Designing a minibinder for a Nostoc hydrolase

The target is a hydrolase from an unclassified Nostoc.

Target sequence: MSAPSVGSIFFDIGDTLATASITSGGTRLVLTVLPGVLSVLTKLRDNSIPLGIISNTPDNFTQAMMERSLSDAGLFDFFSPELLIYSSEVGLRKDSVMIFCFAADRAGFPHERNKCLFVGEKSTERHFAKVADFKFFENPNDVLTWIMAREG

Starting binder sequence: SVTKEDIEKVIELLKRALKEKELSEEEREIVEFAIEGLEEAIEKILEGPGGLYTYKYKRGDEEHELLVMFLKKKDGGYRVYIYDRELDKLLQFD

A model of the two together, with the target as the first chain:
């Protein structure tokens, strides 16, 4: 019994992984990683759980810009590149169930979306994640605790 | 990018589901309106990003918003998602 029945964990960025600020005249996103986040991500990666992101991003932000920001913050290498889902790239926002269905499809669980977890703080995200059958957590420590308890 | 042919194939997939799947009356109605919305989208030239389409229909005295998304599968088929915002009901076909 090596791991709970978990396929992938998707994270929001803002106020979940990091605080965000815009610099360089509005063209660069600077992420300041929140306390404890890197430790949680390390432990999740050590459990061989694929990690992703589902984020509402400004319309002008490209995949390359987001990956640069994540890399500068030391976050990028924790995530599976195919599971980095930005609203500016996919044309879907977290104001409907569809971005979560899209993410589960990308993760390989289109018929087992309950193997996908989402970590975020907003009530609308909780609602739509649950309609898509995702498990929802309000912060990274909560999902880590839940995963470790299931292994115990 | 989405083509008219992609949408026509998705419509055919949904029509087959109506014939072959065990659907509740509510689910059957949702699928029928999703087909109507996609047929209308073909006639009006597609304007949305990717494969996401929105259609409004009436169910009794209530106006409902349907969202229809489809994704191309690696093997050439499609996966279709239909969500009725007012019923809070998600359907999936492939």
């Amino acid at each position: 019994m090596s791991a709970p029945s978990v396929g992938s964990i998707f994270f929001d960025i803002g106020d979940t992984l990091a605080t965000a600020s815009i610099t360089s005249g509005g063209t660069r996103l600077v992420l300041t990683v929140l306390p404890g986040v890197l430790s949680v991500l390390t432990k999740l990666r050590d459990n061989s759980i694929p990690l992703g992101i589902i984020s509402n991003t400004p319309d002008n932000f490209t995949q390359a810009m987001m990956e640069r920001s994540l890399s500068d913050a030391g976050l990028f290498d924790f995530f599976s590149p195919e599971l980095l889902i930005y609203s500016s790239e996919v044309g879907l926002r977290k104001d409907s169930v569809m971005i979560f269905c899209f993410a589960a499809d990308r993760a390989g669980f289109p018929h087992e979306r309950n193997k996908c977890l989402f970590v975020g703080e907003k009530s609308t995200e909780r609602h739509f994640a649950k309609v898509a059958d995702f498990k929802f957590f309000e912060n990274p420590n909560d999902v880590l605790t839940w995963i470790m308890a299931r292994e115990g | 990018s989405v083509t008219k042919e992609d949408i026509e194939k998705v419509i055919e997939l949904l029509k087959r589901a109506l014939k072959e799947k065990e659907l509740s009356e509510e689910e059957r109605e949702i699928v029928e309106f999703a087909i109507e919305g996609l047929e209308e989208a073909i006639e009006k030239i597609l304007e949305g990003p990717g494969g996401l389409y929105t259609y409004k229909y009436k169910r009794g005295d209530e106006e409902h918003e349907l969202l229809v998304m489809f994704l191309k599968k690696k093997d050439g088929g499609y996966r279709v998602y239909i969500y009725d915002r007012e019923l809070d009901k998600l359907l999936q076909f492939d």

All structures and binding effects described here are computed predictions, not measurements.

Q: What happens when the binder takes L to E at position 67? The leucine, on its second strand, rests against the target's M98.

A: The edit is predicted to be tolerated, ranking about level with the parent, meaning the best design so far. E67 hydrogen-bonds to the target's S96, so a polar contact seems to make up for the lost hydrophobic one. The starting design remains the parent.

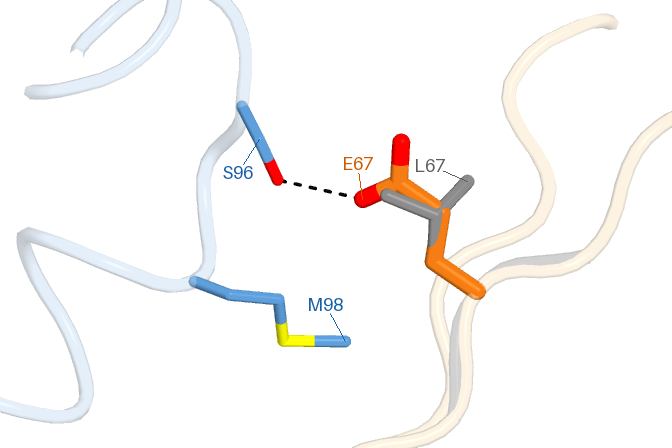
L to E at position 67 near the target's S96 and M98, with the old side chain gray, the new one orange and target residues blue. Only one of the repeated predictions is pictured each time, with dashes for its possible hydrogen bonds; some don't hold up in repeat predictions, and the text doesn't count them.

Q: How does the binder fare with L to K at position 71, R to I at 79 and D to T at 88? L71 lies against the target's F102 and D105, R79 forms a salt bridge with D105 and touches P110, and D88 hydrogen-bonds to H127.

A: Predicted binding is far weaker, and the edits are dropped. The variant has no reliable placement on the target. Removing a salt bridge while putting a charge beside an aromatic ring could explain this, though no edit is tested alone.

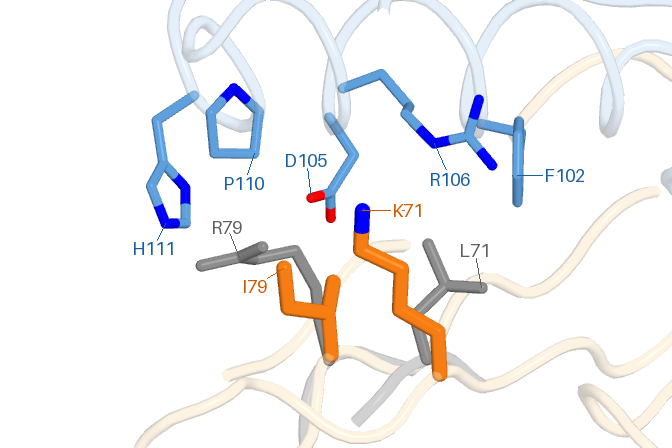
L to K at position 71 and R to I at 79, overlaid on the parent's pose near the target's F102, D105 and P110.

Q: What about G to Y at position 51, G to K at 77 and D to E at 84? None of these binder residues has a steady contact with the target.

A: The variant ranks higher and becomes the parent. Y51 reaches from a loop to hydrogen-bond with the target's V90 backbone and lie against L92 and F102, while the binder's M69 trades L92 for C101. K77 and E84 make no lasting contact. The tyrosine is the likeliest contributor, since it covers hydrophobic surface that glycine cannot reach, but the three edits come together.

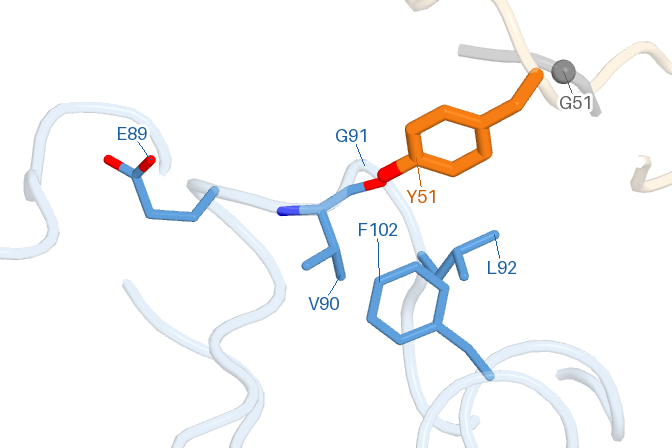
G to Y at position 51, with the target's V90, L92 and F102.

Q: What follows from L to Y at position 52, Y to A at 83, R to Y at 85 and Q to N at 92? On the target, the leucine touches L92 and the tyrosine V97 and F128. The arginine hydrogen-bonds to the D95 backbone, and the glutamine to H111, R113 and the P110 backbone.

A: The set is predicted to be severely damaging, leaving no trustworthy model of the complex, and is discarded. Alanine probably leaves hydrophobic surface uncovered, and the shorter asparagine may fall short of glutamine's partners.

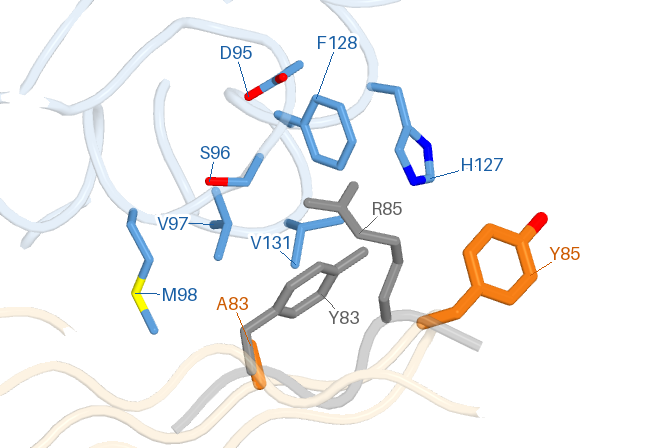
Y to A at position 83 and R to Y at 85, overlaid on the parent's pose near the target's D95, V97 and F128.

Q: How do R to K at position 79, D to G at 88 and L to K at 90 turn out? The binder's R79 meets the target's D105 and P110, D88 bonds to H127, and L90 sits against V97 and C101.

A: This variant ranks far lower and is set aside. Its position on the target is uncertain. Lysine at 90 would bring a charge into a hydrophobic patch, and glycine has no side chain to offer H127, so either could contribute.

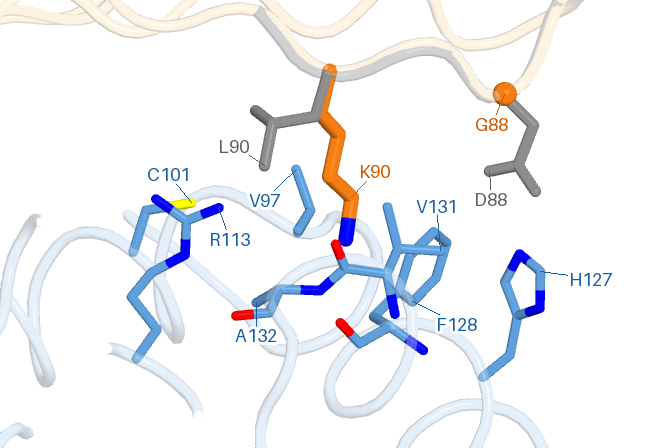
L to K at position 90 and D to G at 88, overlaid on the parent's pose near the target's V97, C101 and H127.

Q: What does Y to E at position 55 do? This tyrosine, on the binder's first strand, has no steady target contact.

A: The edit is predicted to be advantageous and is carried forward. E55 also stays clear of the target, so the contacts do not explain the gain. An effect on the binder's fold or surface charge is possible.

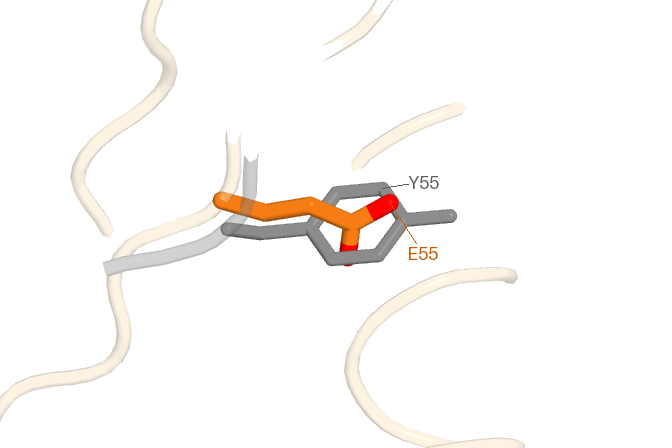
Y to E at position 55, with no target residue near enough to draw.

Q: What comes of Y to F at position 51, I to M at 82 and D to I at 88? The binder's Y51 bonds to the target's V90 backbone and touches L92, I82 grazes M98, and D88 bonds to H127.

A: Predicted binding is much weaker, with no dependable docking, and the parent stays. Neither phenylalanine nor isoleucine can make the side-chain hydrogen bond of the residue it replaces. Every round that replaces D88 so far fares very badly, though always with other edits present.

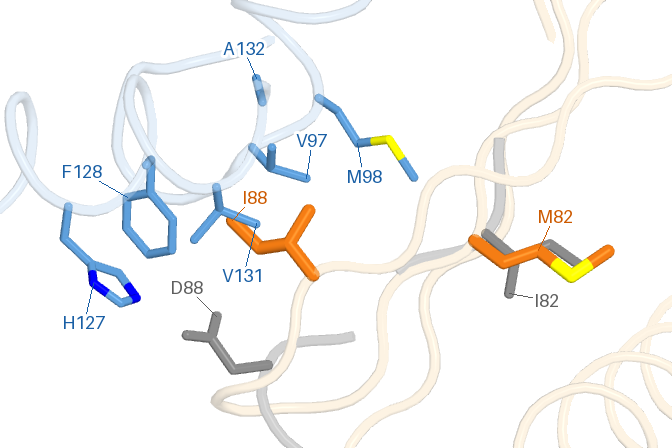
D to I at position 88 and I to M at 82, overlaid on the parent's pose near the target's M98 and H127.

Q: What happens with I to G at position 45, P to G at 49, G to S at 50 and L to E at 67? The first three are binder loop residues without steady target contacts, and L67 touches the target's M98.

A: The design is predicted to bind more tightly, and all four edits pass into the new parent. E67 again bonds to the target's S96, while the loop edits add no contacts. Since E67 alone changes little in the first round, the gain may come from how the loop presents the binder's Y51, or from the combination.

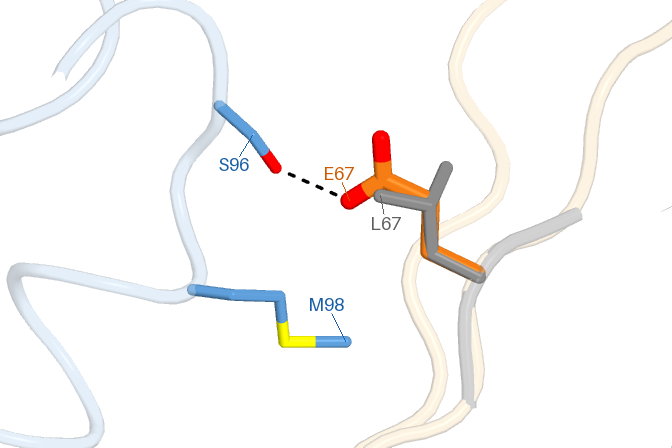
L to E at position 67, beside the target's S96 and M98.

Q: How does the binder respond to E to D at position 67, Y to H at 81 and L to I at 90? E67 bonds to the target's S96, Y81 covers M98 and C101 and bonds to D105, and L90 touches V97 and C101.

A: It ranks lower, so the edits are not kept. D67 only brushes the target's M98, H81 keeps the packing without the D105 bond, and I90 meets M98, C101 and V131. The binder's R85 also loses its bond to D95, and R79 packs less against D105. The shorter side chains at 67 and 81 probably cannot reach their polar partners.

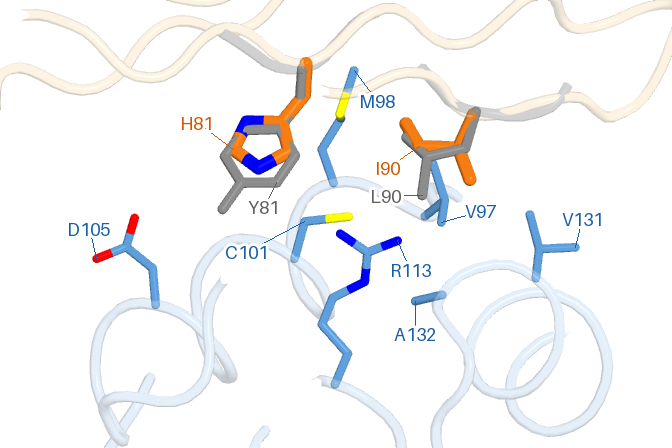
L to I at position 90 and Y to H at 81, with the target's V97, M98, C101 and D105.

Q: What about Y to R at position 51, L to Y at 71, R to F at 79 and R to A at 85? In the parent, Y51 meets the target's V90, L92 and F102, and L71 touches F102 and D105. R79 meets D105 and P110, and R85 bonds to D95.

A: Predicted binding is weaker, and the parent is unchanged. R51 keeps only the V90 bond, Y71 bonds to D105 but leaves F102, F79 touches only P110, and A85 reaches nothing. The binder's Y81 also loses its D105 bond. The new hydrogen bond apparently cannot offset the lost salt bridge and hydrophobic cover.

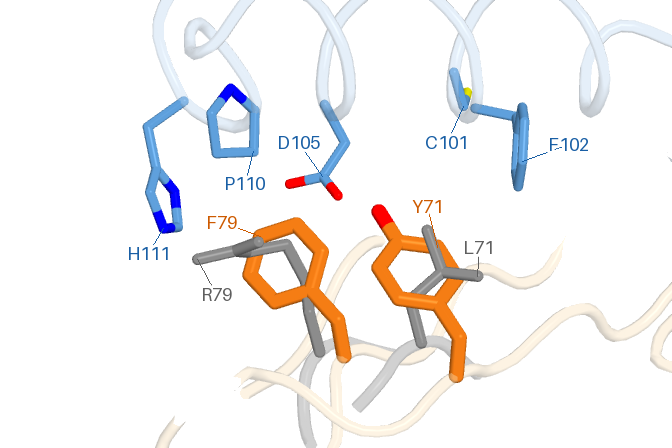
R to F at position 79 and L to Y at 71, with the target's F102, D105 and P110.

Q: What is the effect of R to K at position 79, Y to P at 81 and Q to I at 92? The binder's R79 and Y81 both bond to the target's D105, and also touch P110 and the M98–C101 patch respectively. Q92 bonds to P110, H111 and R113.

A: The trio is predicted to be damaging and is left behind. K79 touches the target's P110 and H111, P81 still meets M98 and C101, and I92 rests on H111 and R113, but all their polar bonds are gone. The binder's K73 picks up a salt bridge to D105, while L71 leaves F102. Packing seems a poor substitute here, and proline may also distort the strand.

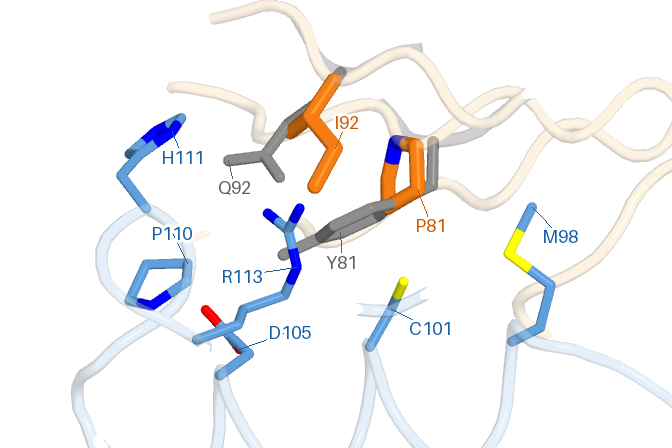
Y to P at position 81 and Q to I at 92, with the target's M98, D105, H111 and R113.

Q: What does K to R at position 56 do? This binder lysine makes no lasting contact with the target.

A: The ranking hardly moves, and the parent keeps its lysine. Arginine preserves the charge and also stays off the target, which probably explains the result.

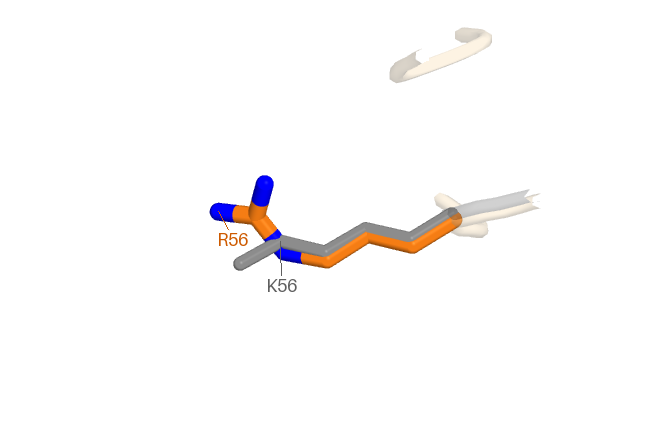
K to R at position 56, with no target residue within drawing range.

Q: How do E to M at position 67, V to Y at 68, L to N at 71 and D to S at 94 fare? E67 bonds to the target's S96, V68 skims M98, L71 touches F102 and D105, and D94 bonds to H111.

A: The variant is predicted to bind far more weakly and is dropped. M67 packs against the target's M98, N71 bonds to D105, and Y68 and S94 only graze M98 and H111. The binder's Y51 loses V90 and F102, and R85 loses D95. With both 51 and 71 off F102, that side of the interface probably loosens.

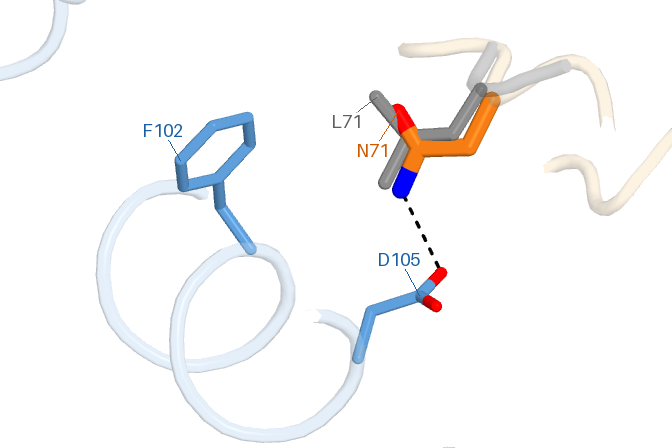
L to N at position 71, beside the target's F102 and D105.

Q: What follows from L to I at position 52, L to H at 71 and R to K at 85? The binder's L52 touches the target's L92, L71 lies against F102 and D105, and R85 bonds to the D95 backbone.

A: The result ranks lower and is not adopted. I52 adds a contact with the target's M98, but K85 holds nothing, and H71 bonds to D105 while leaving F102. The binder's Y51 again loses V90 and F102. Uncovering that aromatic ring looks like a recurring cost, though it is never isolated.

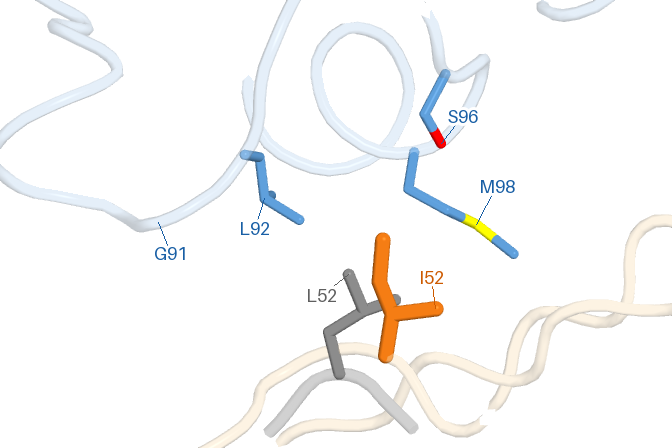
L to I at position 52, with the target's L92 and M98.

Q: What happens with F to R at position 33? The phenylalanine sits in the binder's second helix, without steady target contact.

A: Predicted binding is essentially unchanged, and the edit is not carried forward. R33 makes no steady contact either, so even this sharp change in chemistry seems to matter little off the interface.

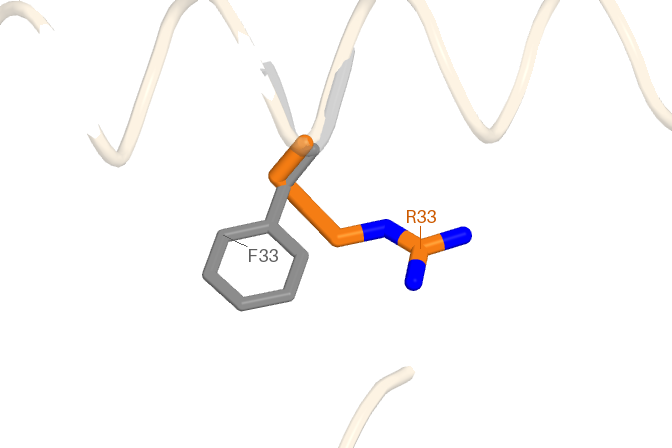
F to R at position 33, with no target residue close enough to show.

Q: What comes of M to Q at position 69, R to H at 79, Y to G at 81 and Y to K at 83? M69 spans the target's L92, M98, C101 and F102. R79 and Y81 bond to D105, Y81 also covers M98 and C101, and Y83 touches V97 and F128.

A: The design ranks far lower, with no credible bound arrangement, and the parent stands. The edits strip much of the binder's hydrophobic face along with its partners for the target's D105, which is probably too much to lose at once.

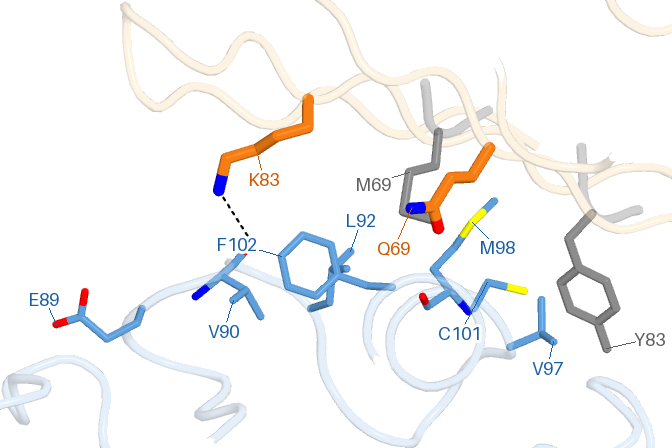
M to Q at position 69 and Y to K at 83, overlaid on the parent's pose near the target's L92, V97, M98 and F102.

Q: How does Y to W at position 81 turn out? The binder's tyrosine covers the target's M98 and C101 and hydrogen-bonds to D105.

A: Tryptophan is predicted to be tolerated, with no clear gain, so tyrosine stays. W81 touches all three target residues without the hydrogen bond, and the binder's L71 and R79 stop packing against D105. That bond therefore seems dispensable when a larger ring fills the space.

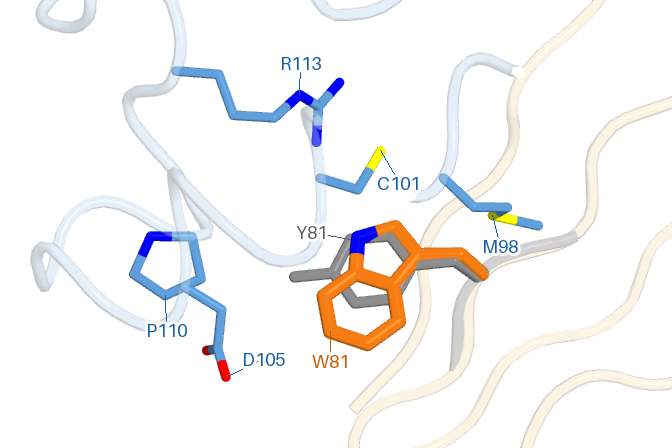
Y to W at position 81, with the target's M98, C101 and D105.

Q: What about Y to K at position 51, L to Y at 71 and Q to V at 92? The binder's Y51 bonds to the target's V90 and touches L92 and F102. L71 meets F102 and D105, and Q92 bonds to P110, H111 and R113.

A: Together they are predicted to bind more weakly, and they are dropped. K51 keeps the packing but loses the V90 bond, Y71 again trades F102 for a D105 bond, and V92 merely touches H111. The lost hydrogen bonds and reduced cover of F102 are plausible causes.

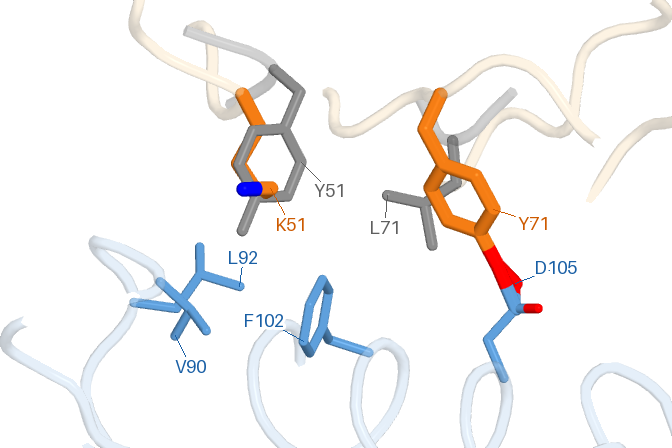
Y to K at position 51 and L to Y at 71, with the target's V90, L92, F102 and D105.

The best design overall is the parent from round eight, which ranks far higher than the start and has a confidently modelled interface. It carries G45, G49, S50, Y51, E55, E67, K77 and E84.

Final binder sequence: SVTKEDIEKVIELLKRALKEKELSEEEREIVEFAIEGLEEAIEKGLEGGSYLYTEKYKRGDEEHELEVMFLKKKDGKYRVYIYERELDKLLQFD

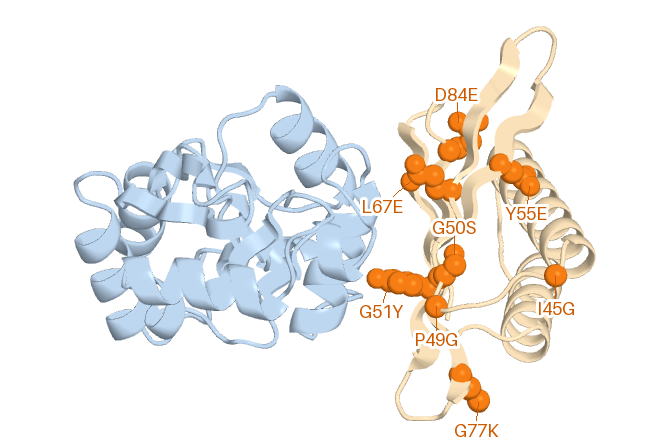
The whole final complex, with the target pale blue, the binder pale orange and side chains that differ from the start as orange spheres.

For this target, the predictions favor a hydrophobic binder face edged with polar side chains. The binder's L52, M69 and L71 cover the target's L92, M98, C101 and F102, while Y83 and L90 cover V97 and its neighbors. Position 81 suits a large aromatic, either tyrosine or tryptophan. Tyrosine at 51 offers both packing and a bond to the target's V90 backbone.

Around that face, the predictions favor the binder's R79 for the target's D105, R85 for the D95 backbone, D88 for H127, Q92 for P110, H111 and R113, and D94 for H111. Position 67 accepts glutamate or leucine, and glutamate is favored at 55 for reasons the contacts leave open.

The predictions argue against charging or shrinking the hydrophobic face, giving up the target's F102 for another bond to D105, and making the binder's polar side chains shorter or nonpolar. Most of these warnings come from combined edits, so they describe patterns more firmly than single positions.